# Side-chain changes in a minibinder against an octopus PIF1-like helicase

The target is the ATP-dependent DNA helicase PIF1-like from Octopus, possibly a single domain of it.

Target sequence: MWKLPLLEQLPGERHIFNSIDTVFNINEAEDYPVEFLNSLTPPGLPPYSFHLKIGAPVMLFGNLDPPKLCNGTQLIIKKMMLTVFETTILTGKPSSEPVYIPRIPLIPSDMPFQYKRLQFPLKQLCNGY

Starting binder: LIEILKEILSEIADLPNEVQRKVLRIWLRYLREQFGIKGNFYEEDKELIERYEKLIEEMGRPEFIEILREAFKQ

This is the structural model for those sequences.
Amino acid sequence: MWKLPLLEQLPGERHIFNSIDTVFNINEAEDYPVEFLNSLTPPGLPPYSFHLKIGAPVMLFGNLDPPKLCNGTQLIIKKMMLTVFETTILTGKPSSEPVYIPRIPLIPSDMPFQYKRLQFPLKQLCNGY
Amino acid sequence: LIEILKEILSEIADLPNEVQRKVLRIWLRYLREQFGIKGNFYEEDKELIERYEKLIEEMGRPEFIEILREAFKQ
Repeated sequence: MWKLPLLEQLPGERHIFNSIDTVFNINEAEDYPVEFLNSLTPPGLPPYSFHLKIGAPVMLFGNLDPPKLCNGTQLIIKKMMLTVFETTILTGKPSSEPVYIPRIPLIPSDMPFQYKRLQFPLKQLCNGY
Repeated sequence: LIEILKEILSEIADLPNEVQRKVLRIWLRYLREQFGIKGNFYEEDKELIERYEKLIEEMGRPEFIEILREAFKQ
């Protein structure tokens, strides 16, 4: 499995981070079970489930703090907490100060209904290279 | 959402105060950028600000109140 060997080559334990998906309008919650929301993969949103290790390269979705933290900024995971990751910027100028990335509510723009995905605004790079 | 901010601030409470301020500013700015697109998400800025101010005070971090007010002033 060529995708898994890249992640497996990193030391340490694999950690799983699932998003929390909810409909925007509470009146629509009956029509959209959470399992259905979890299955959606809209472009421009992070995945429902991350499988990550310390040292994993990831890419930032969105402009959290431009120009330093903009869409497409590549980061290295240094520490993983439940709601915040400690990272450093990969495109190294010198090892910059740690950058902390929180879970944020993300709203897809091209869906026939509105929901939010509470997740780290990151994309994994380890299995897509 | 307010419970997630509480958990975020709890997880970074051991870090330097400047780091905590940066994370708070980022999270609040992102929340504000979402505000106008989904009108039923926040109907009144005053009520929202008061809820977050109450959380910040309950956590014993009154020094962060100005950051909250700055984030929602516009």

Nothing here was measured experimentally; all structures and binding effects are computational predictions.

## Helices 1 and 2 against the target

The binder is first modified through glutamate 11 to leucine and isoleucine 12 to glycine, and its predicted affinity falls below that of the reference (the best design so far, initially the starting binder). In helix 1, Glu11 hydrogen-bonds to the backbone of target Leu82, Thr83 and Val84 and to the Thr83 side chain, which leucine cannot do. Gly12 gives up contact with target Val84, and the binder shifts. Either loss could be responsible.

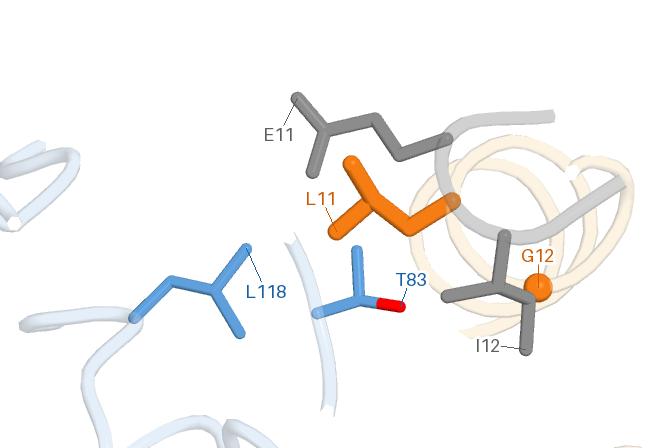
Glutamate 11 to leucine and isoleucine 12 to glycine by target Thr83 and Leu118, with old side chains gray (laid onto the new pose), new ones orange and target residues blue. These views use one predicted model apiece and draw its polar contacts as dashes; the text goes by what most predictions agree on, which may be fewer bonds.

Changing glutamate 7 to histidine, isoleucine 8 to leucine and lysine 38 to arginine is predicted to be binding-neutral, so the reference stands. His7 reaches target Leu82, position 8 moves from Val84 to Thr83, and loop residue 38 lets go of Phe24 and Ile107. These peripheral contacts appear exchangeable.

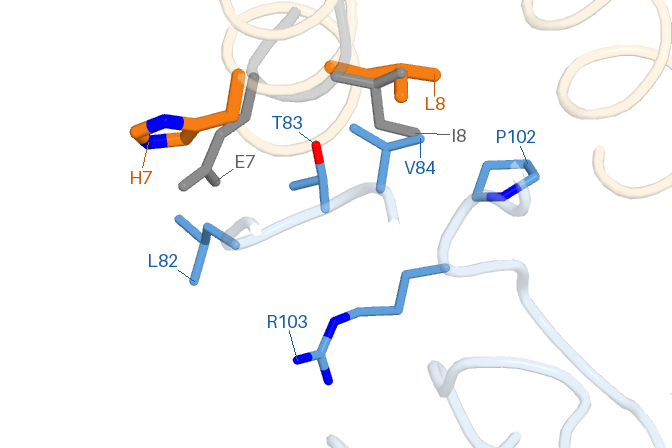
Isoleucine 8 to leucine and glutamate 7 to histidine near target Leu82, Thr83 and Val84.

The variant with lysine 22 to glutamine and tyrosine 30 to phenylalanine is classed as affinity-neutral in the prediction and is not kept. Helix 2 loses a salt bridge to target Glu97, while Phe30 retains Ile104 and Pro105 and adds Leu64 and Leu106. This nonpolar patch seems to need the ring more than the hydroxyl.

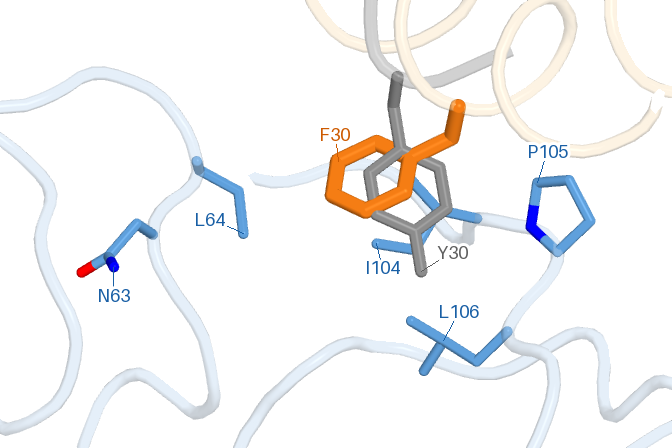
Tyrosine 30 to phenylalanine among target Leu64, Ile104, Pro105 and Leu106.

With isoleucine 8 to arginine and isoleucine 26 to lysine, predicted affinity falls sharply. The isoleucines lie against target Val84 and Leu64, respectively, and the variant cannot be placed reliably. Putting charges against nonpolar side chains is a plausible cause.

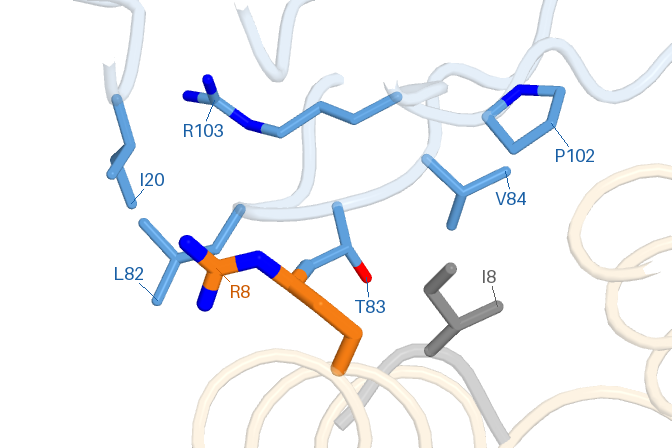
Isoleucine 8 to arginine near target Thr83, Val84 and Pro102.

## Helix 2 and the surface around target Pro105

Lysine 6 to arginine with leucine 31 to alanine is a predicted gain for binding, and the variant becomes the reference. Position 6 stays clear of the target, Ala31 only grazes Pro105, and binder Lys22 now pairs with target Asp65. These small differences do not clearly explain the gain.

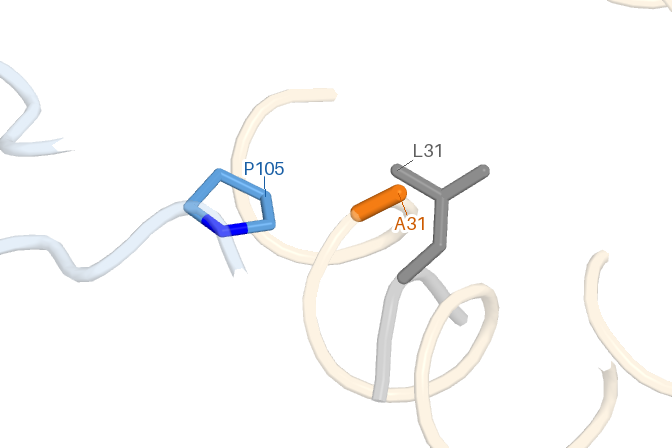
Leucine 31 to alanine beside target Pro105.

Leucine 15 to methionine with tryptophan 27 to tyrosine is classed as neutral for computed affinity and set aside. In the loop between the helices, Met15 keeps target Tyr100 and adds Met81. Tyr27 still covers Ile104 and Pro105 but lacks tryptophan's hydrogen bond to the Arg103 backbone, suggesting that this bond is dispensable.

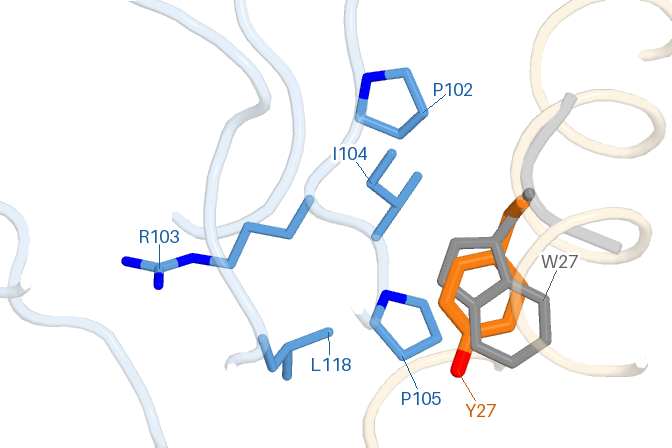
Tryptophan 27 to tyrosine by target Arg103, Ile104 and Pro105.

When the binder is modified through lysine 22 to leucine and glutamine 34 to leucine, its predicted affinity holds steady, as does the reference. Leu22 still touches target Asp65 but cannot form the salt bridge. Leu34 extends its contact from Phe24 to Pro105, Ile107 and Lys116, without net benefit.

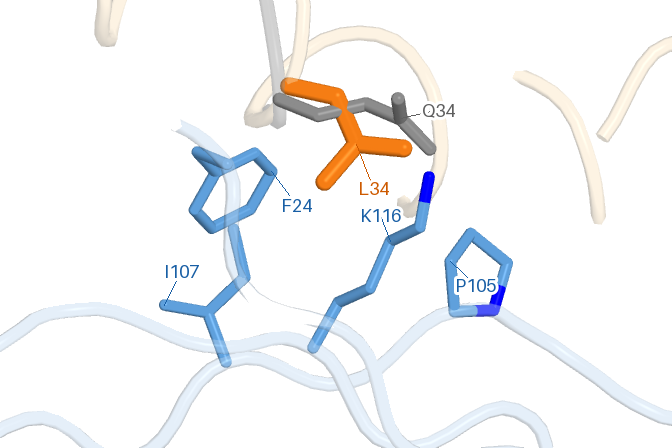
Glutamine 34 to leucine among target Phe24, Pro105, Ile107 and Lys116.

## The target's Thr83 and Pro102 segments

Isoleucine 8 to glutamine, valine 23 to aspartate and isoleucine 26 to leucine together are a large predicted loss for binding. The original residues meet target Thr83 and Val84, Pro102, and Leu64, respectively; the variant has no dependable binding geometry. Burying a carboxylate against proline would be costly, though no change is tested alone.

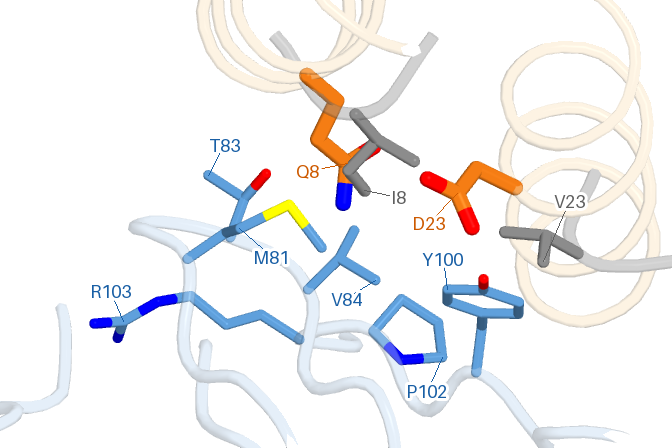
Isoleucine 8 to glutamine and valine 23 to aspartate near target Thr83, Val84 and Pro102.

The prediction classes glutamate 7 to proline with glutamate 11 to alanine as affinity-reducing. Position 7 trades side-chain contact with target Thr83 for a backbone hydrogen bond, but Ala11 merely brushes the segment that glutamate held. Losing those hydrogen bonds again accompanies a decline, although proline may also strain helix 1.

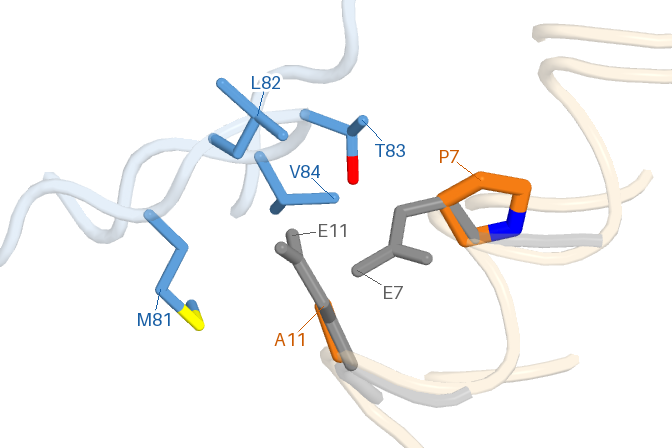
Glutamate 11 to alanine and glutamate 7 to proline along target Met81 to Val84.

Through isoleucine 4 to glutamate, valine 19 to aspartate and lysine 38 to arginine, predicted affinity rises, giving a new reference. Glu4 and Asp19 preserve contact with target Leu118 and Tyr100, and Arg38 remains free. Binder Val23 gains Tyr100 and Ile26 gains Pro102, while Lys22 loses its salt bridge. Closer seating of helix 2 may help, but no single change can be credited.

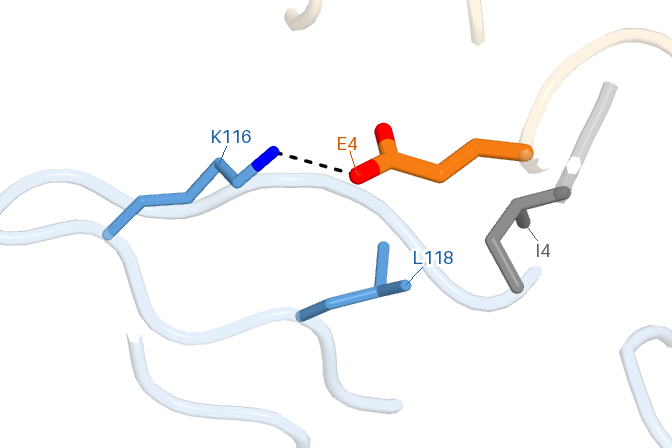
Isoleucine 4 to glutamate by target Lys116 and Leu118.

Isoleucine 8 to leucine, tryptophan 27 to phenylalanine and arginine 29 to asparagine amount to a predicted loss for binding. Leu8 makes only glancing contacts, and Phe27 keeps target Pro105 but loses Ile104 and the Arg103 hydrogen bond. Asn29 forfeits arginine's bonds to the backbone of Asn63 and Leu64. Since Leu8 was tolerated earlier, the helix 2 changes are likelier causes.

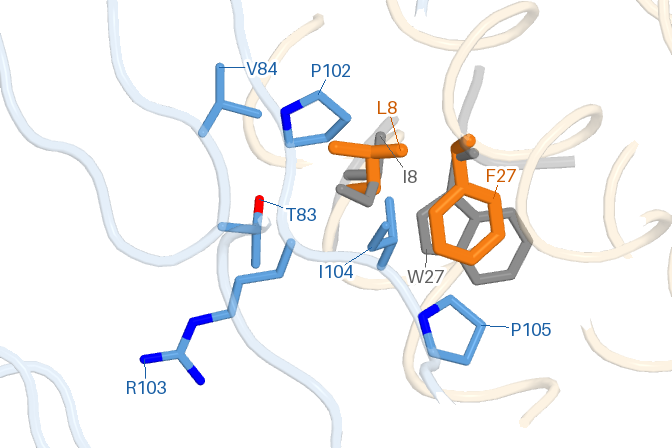
Tryptophan 27 to phenylalanine and isoleucine 8 to leucine near target Thr83 and Pro102 to Pro105.

Glutamate 11 to glutamine with valine 23 to tyrosine is classed as strongly affinity-reducing in the prediction. No trustworthy arrangement of the complex emerges. Glutamine replaces an oxygen that accepts hydrogen bonds with a donor group, a possible mismatch for the backbone of target Leu82 to Val84. Tyrosine may also be too bulky for valine's place against Tyr100 and Pro102.

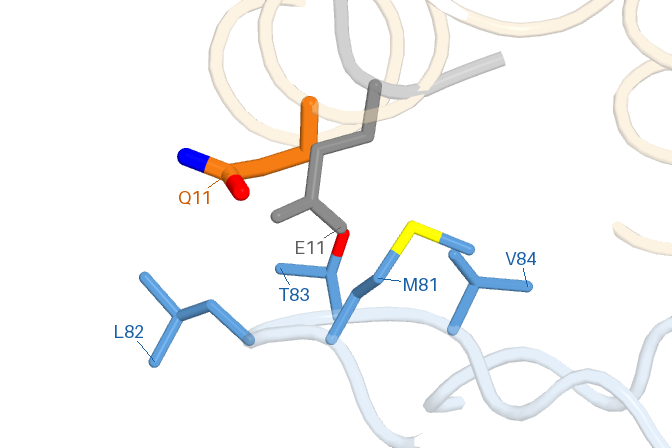
Glutamate 11 to glutamine along target Met81 to Val84.

Modified through glutamate 7 to aspartate and arginine 29 to lysine, the binder holds steady in predicted affinity, and the reference stays. The shorter Asp7 loses a salt bridge to target Arg103. Lys29 releases Leu64 but still bonds to the Asn63 backbone, so a long hydrogen-bond donor may suffice here.

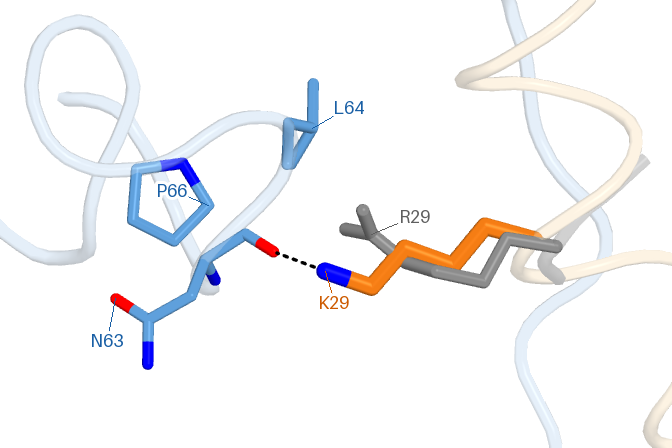
Arginine 29 to lysine by target Asn63 and Leu64.

Glutamate 11 to aspartate with tyrosine 42 to alanine is a computed gain for binding, and both changes carry forward. Asp11 makes less surface contact and drops the bond to target Val84, but keeps those to Leu82 and Thr83. A shorter carboxylate may be cheaper to immobilize. Position 42 has no lasting target contact, yet could contribute indirectly.

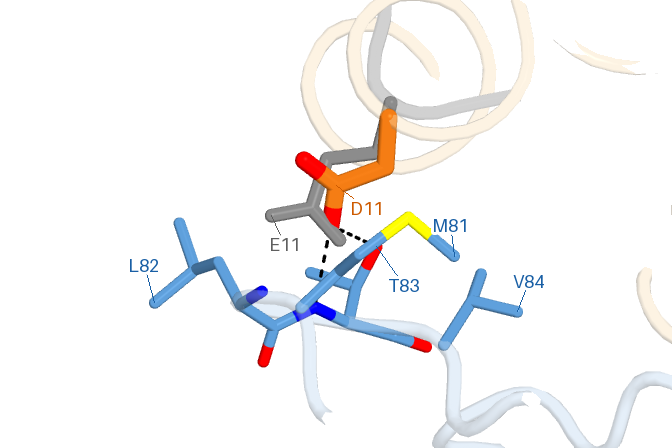
Glutamate 11 to aspartate along target Met81 to Val84.

## The rim near target Lys116 and positions outside the interface

The prediction classes leucine 1 to methionine with glutamate 33 to alanine as affinity-enhancing, making this variant the reference. Before and after, these positions only skim target Lys116 and Ile107, respectively, and binder Ile37 loses contact with Ile107. The contacts do not account for the improvement.

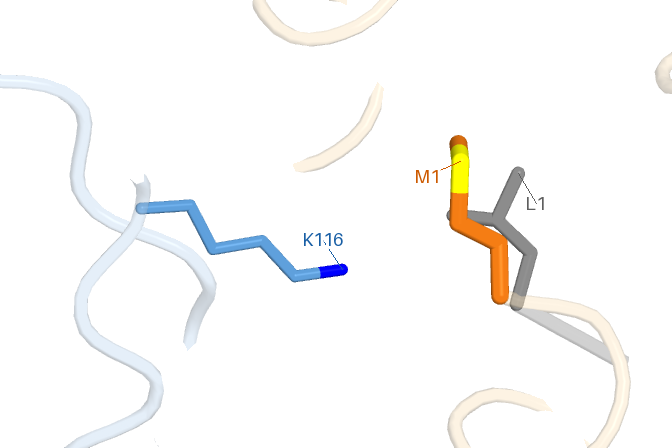
Leucine 1 to methionine near target Lys116.

With tryptophan 27 to tyrosine and glutamine 34 to glutamate, predicted affinity holds steady, and neither change is retained. Tyr27 again preserves the nonpolar contacts without the backbone bond. Glu34 turns a hydrogen bond with target Lys116 into a salt bridge but leaves Pro105, and these effects may cancel.

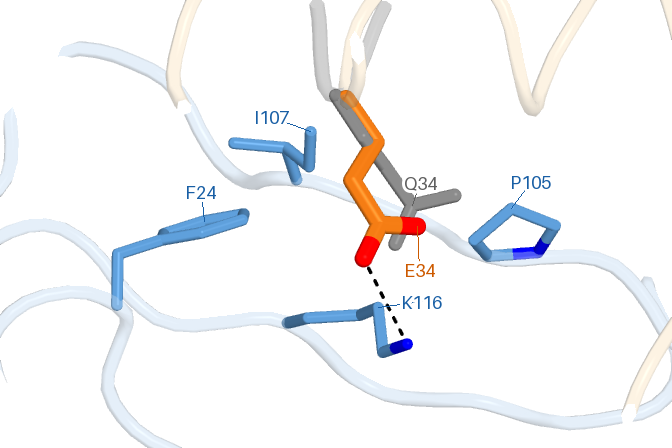
Glutamine 34 to glutamate among target Phe24, Pro105 and Lys116.

Glutamate 18 to aspartate with proline 62 to glutamate is a large predicted loss for binding. Neither position, in helices 2 and 4, engages the target. Binder Trp27 loses its bond to target Arg103, but that loss was tolerated before. The contacts offer no explanation; an effect on the binder's fold is possible.

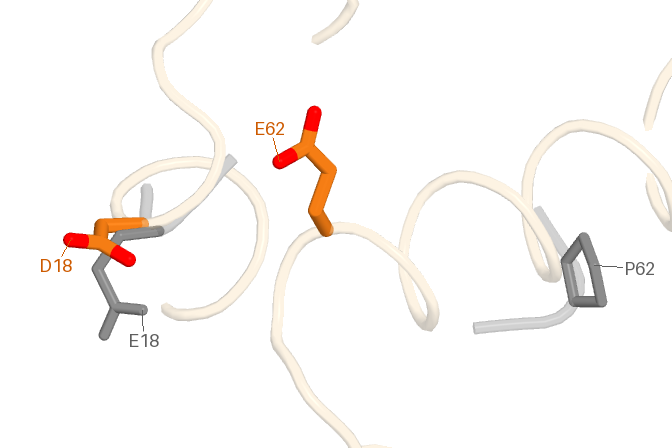
Glutamate 18 to aspartate and proline 62 to glutamate, with no target residue close enough to draw.

Leucine 15 to methionine, glutamine 34 to glutamate and isoleucine 56 to aspartate are together classed as strongly reducing computed affinity. Met15 again reaches target Met81, and Glu34 again pairs with Lys116. Both appeared in neutral variants, so suspicion falls on Asp56, away from the target, where a charge might destabilize helix 3.

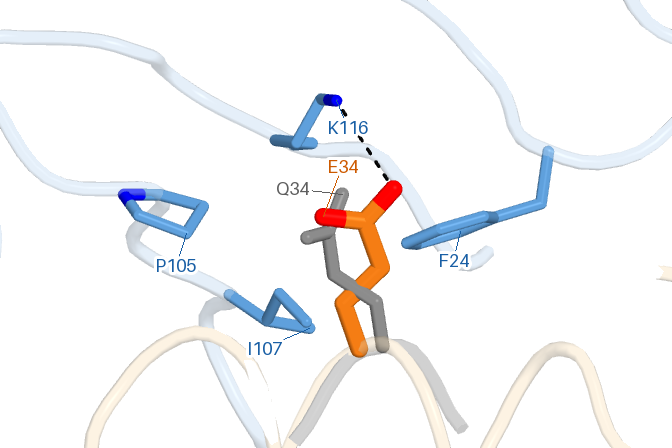
Glutamine 34 to glutamate by target Phe24, Ile107 and Lys116.

Through isoleucine 8 to tryptophan and glutamine 34 to tryptophan, predicted affinity falls steeply. Trp8 still meets target Thr83. Trp34 spreads onto target Val23, Ile107 and Tyr115 but loses Pro105 and the Lys116 hydrogen bond, while binder Glu7 parts from Arg103. The large rings may fit poorly despite touching more surface.

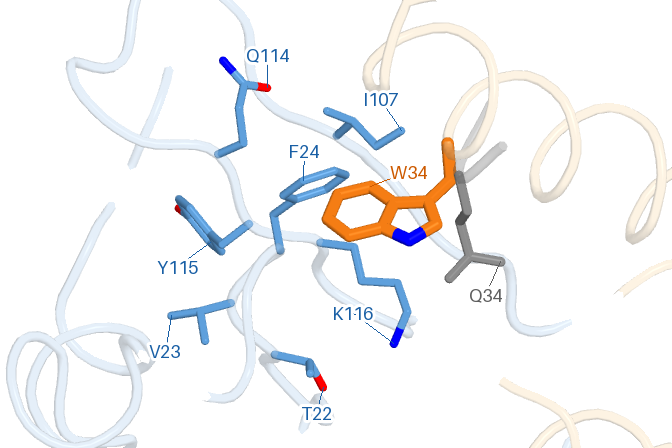
Glutamine 34 to tryptophan among target Val23, Phe24, Ile107, Tyr115 and Lys116.

## The interface as a whole

The best design is the reference established by leucine 1 to methionine and glutamate 33 to alanine. It also carries Glu4, Arg6, Asp11, Asp19, Ala31, Arg38 and Ala42. Its interface is modelled with confidence, and its predicted binding is far better than that of the starting binder.

Final binder: MIEELREILSDIADLPNEDQRKVLRIWLRYARAQFGIRGNFAEEDKELIERYEKLIEEMGRPEFIEILREAFKQ

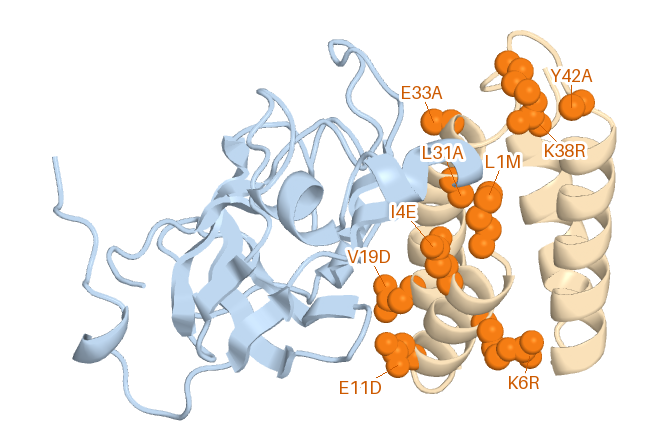
The final complex, with the target pale blue, the binder pale orange and side chains that differ from the start as orange spheres.

The predictions favor a carboxylate at binder position 11, aspartate in the best design, bonded to target Leu82 and Thr83. They favor moderate-sized aliphatic residues at 8, 23 and 26, against target Thr83, Tyr100, Pro102 and Leu64, and leucine or methionine at 15. Tryptophan or tyrosine at 27 and tyrosine or phenylalanine at 30 suit the patch around target Ile104, while arginine or lysine at 29 reaches the backbone near Asn63. At the rim, binder Glu4 and Glu7 complement target Lys116 and Arg103, and position 34 accepts glutamine, glutamate or leucine.

Because changes came in groups, the cautions are inferences. The predictions disfavor removing the carboxylate at 11, placing charge or bulky rings at 8 or 23, and introducing lysine at 26 or tryptophan at 34. They also argue against acidic replacements for binder Ile56 and Pro62, even though neither touches the target.